Student: What are the two chains here?

Tutor: The target is NapD, the periplasmic nitrate reductase chaperone, from Flavobacteriaceae, and the binder is a 77-residue minibinder.
Target sequence: MPIKSYLVHPSEGKKDQLAQKLSNMEHCEVLPAENEEVLILVTETNSKQEEEILKENLEQISDIKLMAMVSGFDTPKNT
Starting binder: NFSFAEMIQYLVNDIIDEFGSKLTPKLMKDVHLEILQIAINVAPPEDVDKELTDEEEKRMMEEYKKFKAKLKKELNQ

Predicted structure:
Amino acid sequence: MPIKSYLVHPSEGKKDQLAQKLSNMEHCEVLPAENEEVLILVTETNSKQEEEILKENLEQISDIKLMAMVSGFDTPKNT
Amino acid sequence: NFSFAEMIQYLVNDIIDEFGSKLTPKLMKDVHLEILQIAINVAPPEDVDKELTDEEEKRMMEEYKKFKAKLKKELNQ
């Protein structure tokens, strides 16, 4: 199952709104960085199709100034 | 020197290498959050591909080792 992490740079003045939007999205965990205008986003999807849908949904968010993938890996599916 | 992104991937891989079979998906997400929070506290990135200084790498590694030791104790309990 792919787990990926990103740094998300909000548009000016949008940090709190963006954090709220992202926290409500499926497959997303968000942590606003302390004292910085950046959010930590960690995603986990169960398939490539879910990942593509999530990516499309993220691209629709105008509150995101810049999003950069920091790390990514597949965890083995442990039953 | 590692870039910010390379350092994060290195630390995540180090966790996977040591704790592999004990890592649930939830724990891995929490590890990602903590490692990224540590790195941002040391060297907030303008660009995740920018190389870290020697001091930034040293500080990240020091804080990471504290986190890793705490995690190891929790998983061995």

Student: Where does the binder sit?

Tutor: On one face of the target's strands. Target residues Ile3, Leu7, Ile40, Val42, Val70 and Phe73 form a mostly greasy surface, with Ser5 and Ser71 among them and the acids Glu29 and Glu44 towards one side. Target Glu34, Glu36 and Val38 lie in nearby loops. The binder covers this with two helices and the loop after them. Its Phe4, Ala5, Ile8, Val12 and Ile16 come from helix 1; Met28, Lys29, His32, Leu33 and Leu36 come from helix 2. All of this, structures and verdicts alike, comes from computed prediction; nobody has measured binding.

Student: Start with Lys29Asp plus His32Phe, both on helix 2. Is this mutant an improvement over the reference for binding the target?

Tutor: No, it's predicted to be a large step backward, so the starting design stays the reference. There, Lys29 forms salt bridges with target Glu29 and Glu44, while His32 hydrogen-bonds to target Ser5 and Ser71 and packs against Ile3, Val42 and Phe73. The mutant has no reliably modelled placement, so its new contacts can't be read. Asp29 would bring negative charge towards two acids, a likely problem, but the pair doesn't reveal Phe32's share.

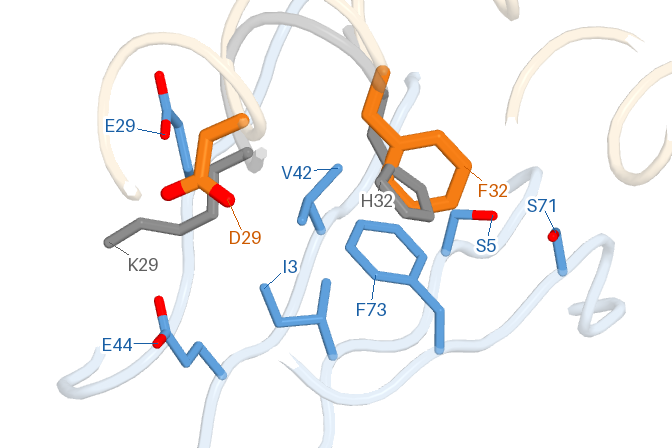
Lys29Asp and His32Phe, old side chains gray and new ones orange, near target residues Ile3, Ser5, Glu29, Val42, Glu44, Ser71 and Phe73 in blue. Throughout, dashed lines are the polar contacts of just the one model drawn; the text follows the consensus of the predictions, so the two can differ.

Student: What happens to binding of the target when the binder carries Leu33Val, in the middle of helix 2?

Tutor: Binding probably stays level, and the reference is unchanged. Leu33 packs on target Ile40 and Val42; Val33 keeps Val42 and swaps Ile40 for Leu31. One greasy side chain replaces another, which may be why little changes.

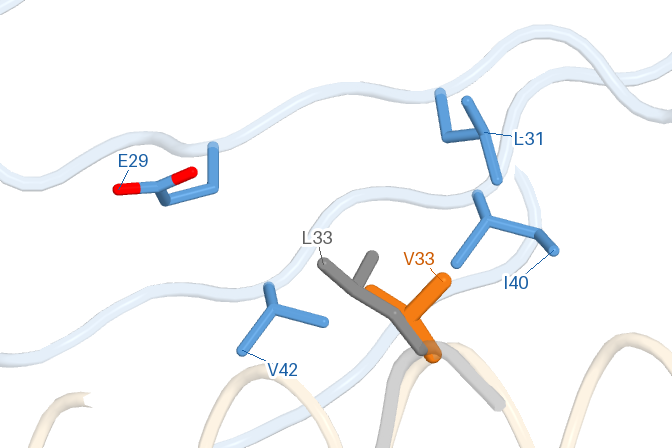
Leu33Val beside target residues Glu29, Leu31, Ile40 and Val42.

Student: Would you expect Pro25Gly, near the start of helix 2, to destabilise the binder–target complex?

Tutor: No, predicted stability stays about the same, and the reference stands. Pro25 touches only target Met1, while Gly25 makes slight contact with target Glu44. The position seems too peripheral to matter much.

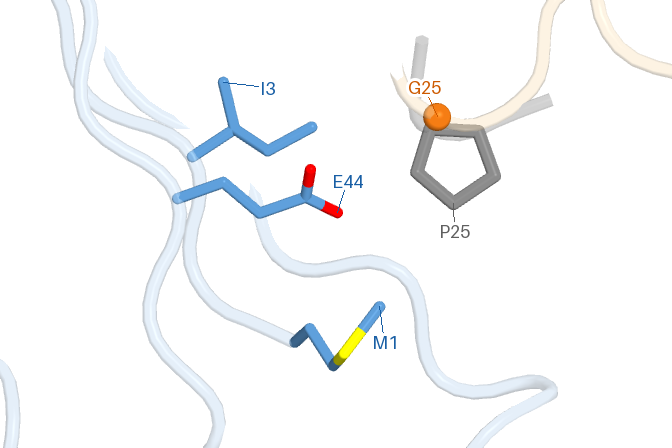
Pro25Gly beside target residues Met1, Ile3 and Glu44.

Student: Next, Met28Tyr with His32Gly. Is that mutant better than the reference?

Tutor: No, the prediction is a step backward, and it isn't adopted. Met28 packs on target Phe73, and His32 has the contacts we've already described. The mutant's pose is too uncertain to interpret. Gly32 has no side chain to replace those contacts, a plausible cost, though Tyr28 could also contribute.

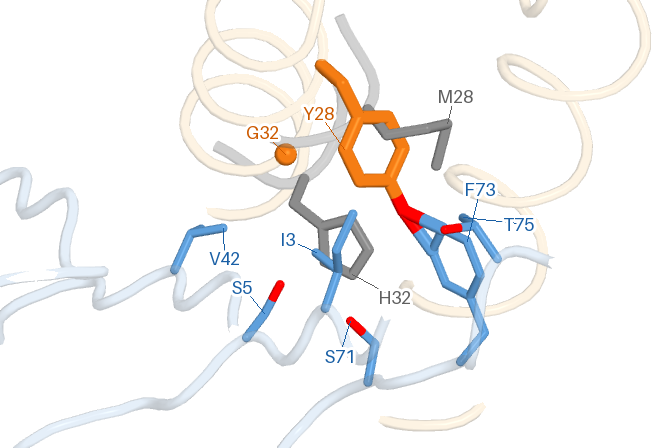
Met28Tyr and His32Gly beside target residues Ile3, Ser5, Val42, Ser71, Phe73 and Thr75.

Student: What happens to binding when the binder carries Ile8Ala on helix 1 and Leu33Phe on helix 2?

Tutor: Binding probably improves, and this mutant becomes the reference. Ala8 nearly loses the contact Ile8 had with target Val70. Phe33, however, reaches target Glu29, Val30 and Leu31 while keeping Ile40 and Val42. The larger aromatic surface is the likelier source of the gain, but the two substitutions were never separated.

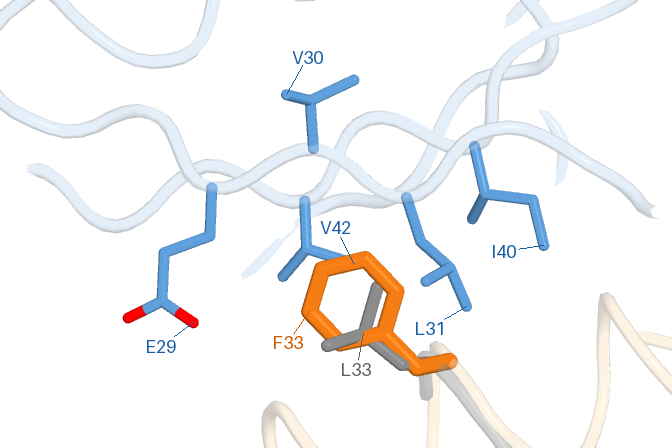
Leu33Phe beside target residues Glu29, Val30, Leu31, Ile40 and Val42.

Student: Would Ala5Leu together with Leu36Ser destabilise the complex?

Tutor: Yes, the complex is likely destabilised, so the reference stays. Leu5 still packs on target Val70, as Ala5 did. Leu36 packs on target Ser5, Leu7, Ile40 and Val70, whereas Ser36 keeps only Ile40. Losing greasy surface at 36 is a reasonable suspect, without clearing Leu5.

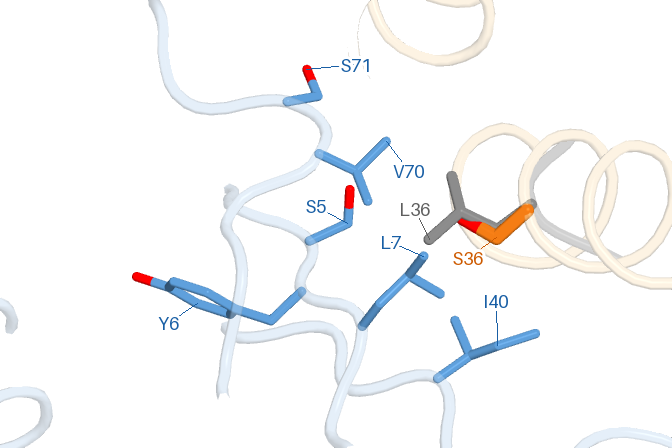
Leu36Ser beside target residues Ser5, Tyr6, Leu7, Ile40, Val70 and Ser71.

Student: Is Leu36Phe with Glu46Gln, the latter in the loop, an improvement over the reference?

Tutor: No, it's a predicted step backward, and it is set aside. Phe36 keeps target Ser5, Ile40 and Val70 but loses Leu7. Gln46 removes a negative charge that sat near target Glu36, yet makes no steady contact itself. Elsewhere, binder Lys29 loses its packing on target Ile3 and Glu29. Phe36's bulk may disturb the fit, but the pair leaves that open.

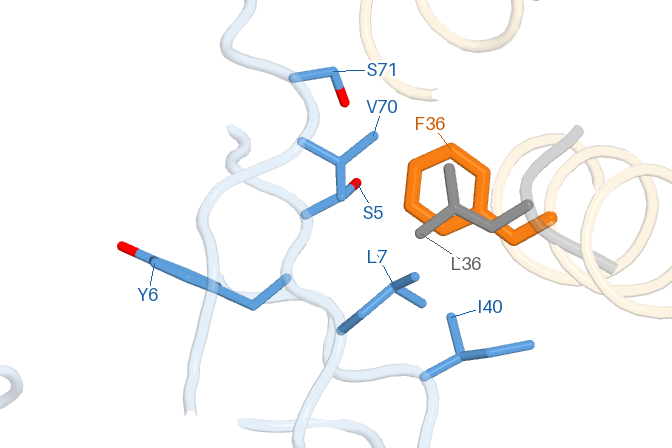
Leu36Phe beside target residues Ser5, Tyr6, Leu7, Ile40, Val70 and Ser71.

Student: What happens when the binder carries Leu36Arg and its neighbour Gln37Leu?

Tutor: Binding probably deteriorates badly; the reference holds. Gln37 has only slight contact with target Leu31 and Ile40, while Leu36 is well packed. No trustworthy pose emerges for the mutant. Arg36 would put a charge against a greasy patch, which probably hurts, though Leu37's effect is unknown.

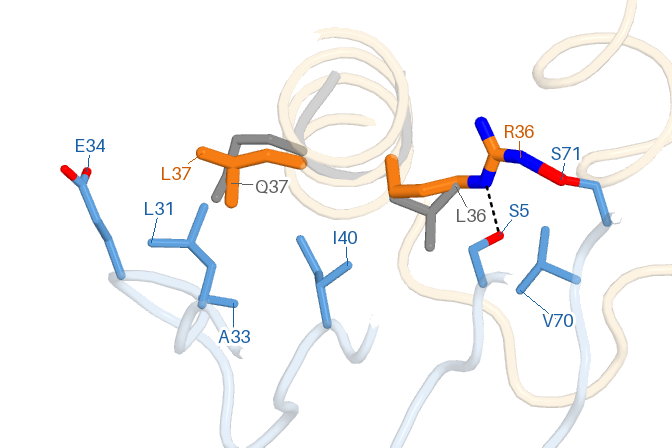
Leu36Arg and Gln37Leu beside target residues Ser5, Leu31, Ala33, Glu34, Ile40, Val70 and Ser71.

Student: Would you expect Phe4Ala on helix 1, with Phe33Val on helix 2, to destabilise the complex?

Tutor: Yes, strongly, according to the prediction, so neither is kept. Phe4 packs on target Leu7 and Val70, and Phe33 spans target residues Glu29 to Leu31 plus Ile40 and Val42. Both side chains shrink, so a loss of greasy contact is the natural inference. The modelled placement is unreliable, and the blame can't be divided.

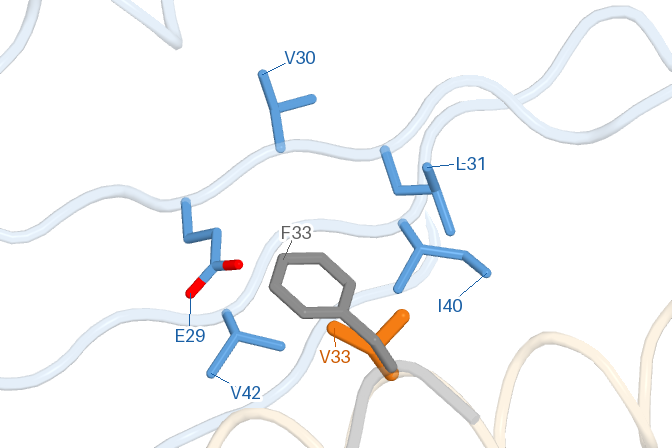
Phe33Val beside target residues Glu29, Val30, Leu31, Ile40 and Val42.

Student: Is the Met28Arg and Phe33Tyr mutant an improvement?

Tutor: No, it's predicted to be worse, and the reference remains. In the current reference, Met28 packs on target Ile3 and Phe73; Arg28 only grazes Ile3. Tyr33 keeps most of Phe33's packing and its side chain hydrogen-bonds to the backbone of target Glu29 and Val30. Those added bonds don't rescue the pair; the weaker contact at 28 may be part of the reason.

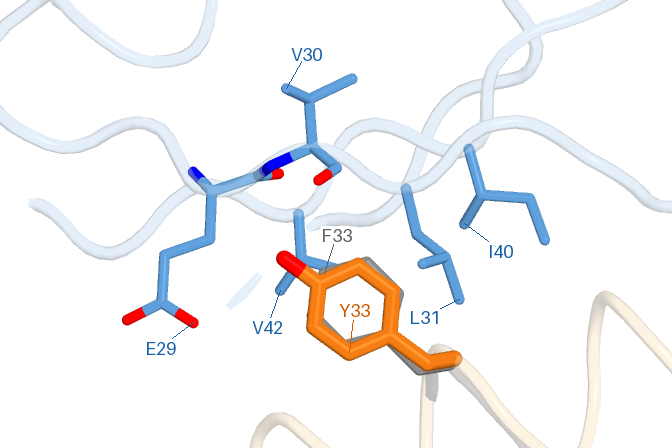
Phe33Tyr beside target residues Glu29, Val30, Leu31, Ile40 and Val42.

Student: What happens to binding with Phe33Asp and Leu36Ile, both on helix 2?

Tutor: Binding probably deteriorates, and the reference doesn't move. Asp33 retains only target Leu31 and places its negative charge near target Glu29. Ile36 keeps target Ser5 and Ile40 but loses Leu7 and Val70. Charge repulsion at 33 is a likely contributor, with Ile36's share unresolved.

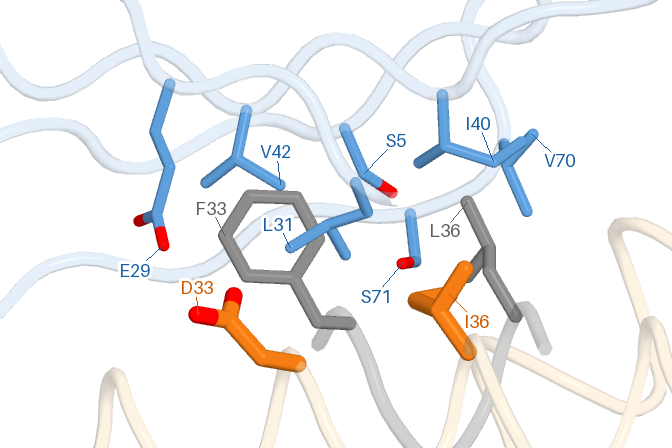
Phe33Asp and Leu36Ile beside target residues Ser5, Glu29, Leu31, Ile40, Val42, Val70 and Ser71.

Student: Now His32Leu alone. Would it destabilise the complex?

Tutor: No, the complex is likely stabilised, by a large margin, and this mutant becomes the reference. His32 now packs on target Ile3, Ser5, Ser71 and Gly72, with a hydrogen bond to Ser71. Leu32 gives up that bond but packs on target Ile3, Lys4, Ser5, Val42, Gly72 and Phe73. Since this is a single substitution, the predicted gain belongs to it; a greasy side chain seems to suit this mostly greasy pocket better than a polar one.

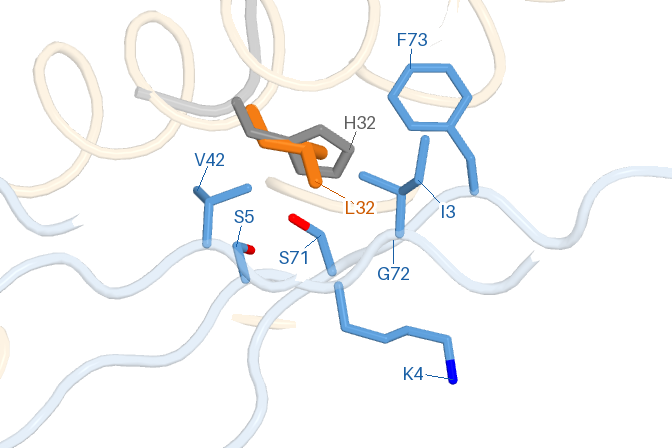
His32Leu beside target residues Ile3, Lys4, Ser5, Val42, Ser71, Gly72 and Phe73.

Student: Is Met28Lys with Pro44Gly, in the loop, better than the reference?

Tutor: Yes, a predicted improvement, and both substitutions are carried forward. Lys28 packs on target Ile3 and Phe73, just as Met28 did, and residue 44 makes no steady contact before or after. Nearby, binder Pro45 gains target Leu7 and Val38, while Phe4 and Leu36 lose Leu7. These mixed shifts don't clearly explain the gain, nor which substitution brings it.

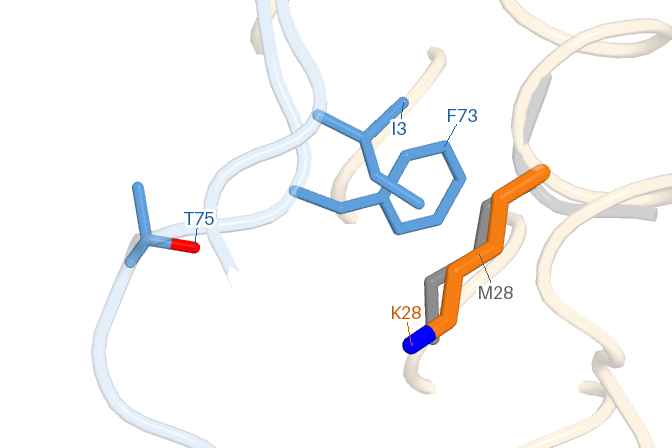
Met28Lys beside target residues Ile3, Phe73 and Thr75.

Student: What happens when the binder carries Asp17Phe, on helix 1?

Tutor: Binding probably stays level, and the reference is kept. Neither Asp17 nor Phe17 has steady contact with the target, which fits the lack of effect.

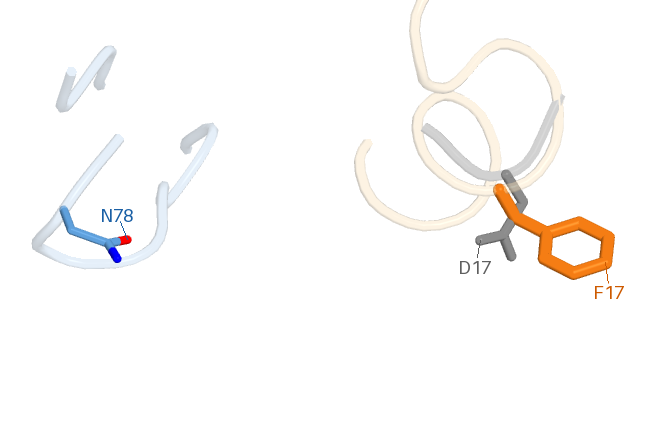
Asp17Phe beside target residue Asn78.

Student: Would Pro25Ser with Leu32His destabilise the complex?

Tutor: Yes, it likely would, so the reference stays. Ser25 gains a hydrogen bond to target Glu44, but His32 packs only on target Ile3 and Ser5, losing Lys4, Val42, Gly72 and Phe73. The lost greasy packing at 32 is the likelier cause, in line with the earlier single swap there.

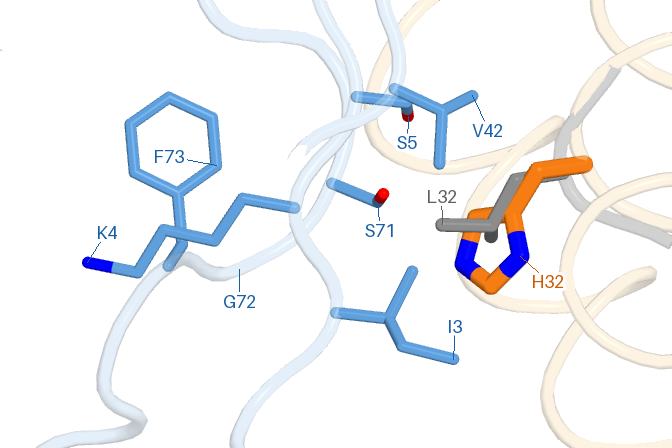
Leu32His beside target residues Ile3, Lys4, Ser5, Val42, Ser71, Gly72 and Phe73.

Student: Is Ala5Glu, on helix 1, an improvement over the reference?

Tutor: No, it's predicted to be on par, and it isn't carried forward. Glu5 packs on target Val70, as Ala5 does. That unchanged contact may be why the charge makes little difference.

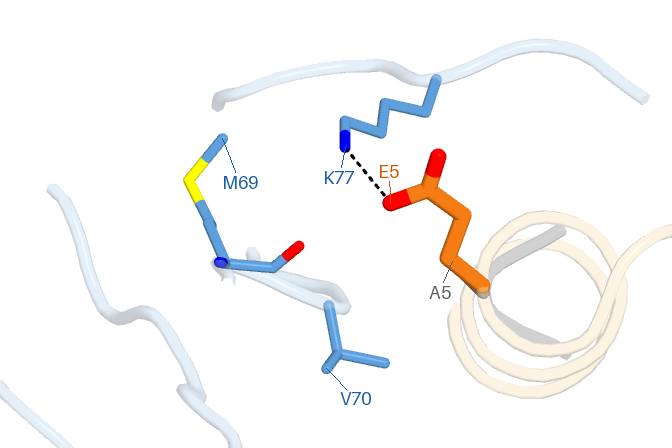
Ala5Glu beside target residues Met69, Val70 and Lys77.

Student: What happens to binding with Ala5Leu and Lys29Glu together?

Tutor: Binding probably deteriorates sharply, and the reference is retained. Leu5 adds target Ala68 to Val70. Glu29 still packs on target Val42 but loses Lys29's salt bridges to target Glu29 and Glu44, and now sits near Glu44 with the same charge. Repulsion is the likely main fault, though Leu5 isn't cleared.

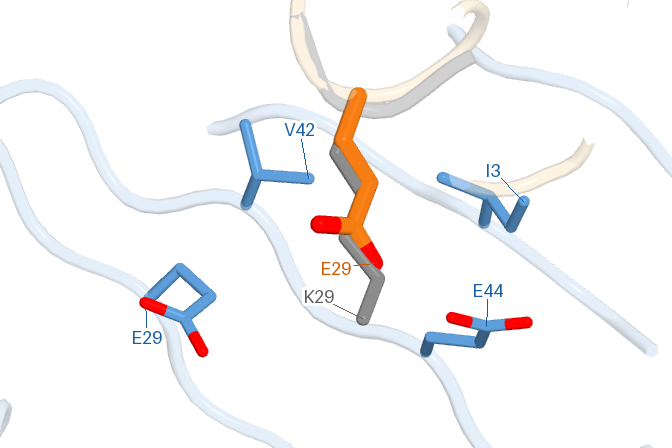
Lys29Glu beside target residues Ile3, Glu29, Val42 and Glu44.

Student: So which design finishes best?

Tutor: The one carrying Ile8Ala, Met28Lys, His32Leu, Leu33Phe and Pro44Gly, predicted to bind far better than the start.
Final binder: NFSFAEMAQYLVNDIIDEFGSKLTPKLKKDVLFEILQIAINVAGPEDVDKELTDEEEKRMMEEYKKFKAKLKKELNQ

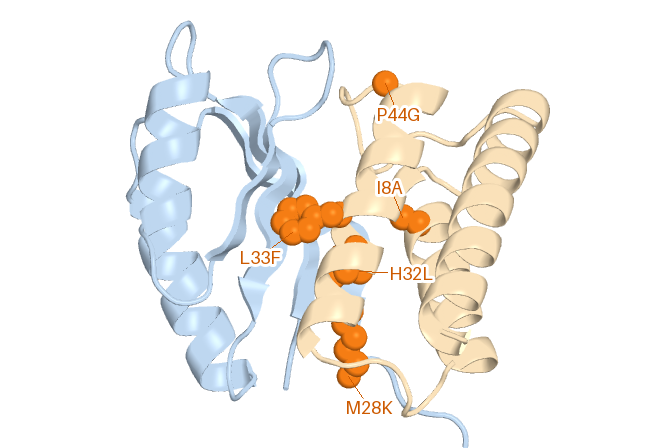
The whole final complex, with the target pale blue, the binder pale orange and the side chains that differ from the start shown as orange spheres.

Student: What does this target want from a binder?

Tutor: The predictions favor a greasy core on helix 2. Position 32 is the clearest case: leucine beats histidine on its own, covering target Ile3, Val42 and Phe73. At 33, a large aromatic looks best, reaching target Glu29 through Leu31 plus Ile40 and Val42, though every test of Phe33 came with a partner. At 36, keep leucine against target Ile40 and Val70; serine, phenylalanine, arginine and isoleucine all appear in weaker mutants, again never alone.

Student: And charge?

Tutor: Keep lysine at 29, facing target Glu29 and Glu44. Both acidic replacements belong to far weaker mutants, so avoid negative charge there, and probably at 33 too. Lysine at 28 is compatible with target Ile3 and Phe73, but its own benefit is unproven.

Student: What about helix 1 and the edges?

Tutor: Phe4, Val12 and Ile16 supply greasy contacts to target Val70 and Phe73; only Phe4 was varied, and only in a pair. Position 5 tolerates glutamate, while leucine there remains doubtful. Positions 17 and 25 offer little leverage: Asp17Phe and Pro25Gly each leave predicted binding about level.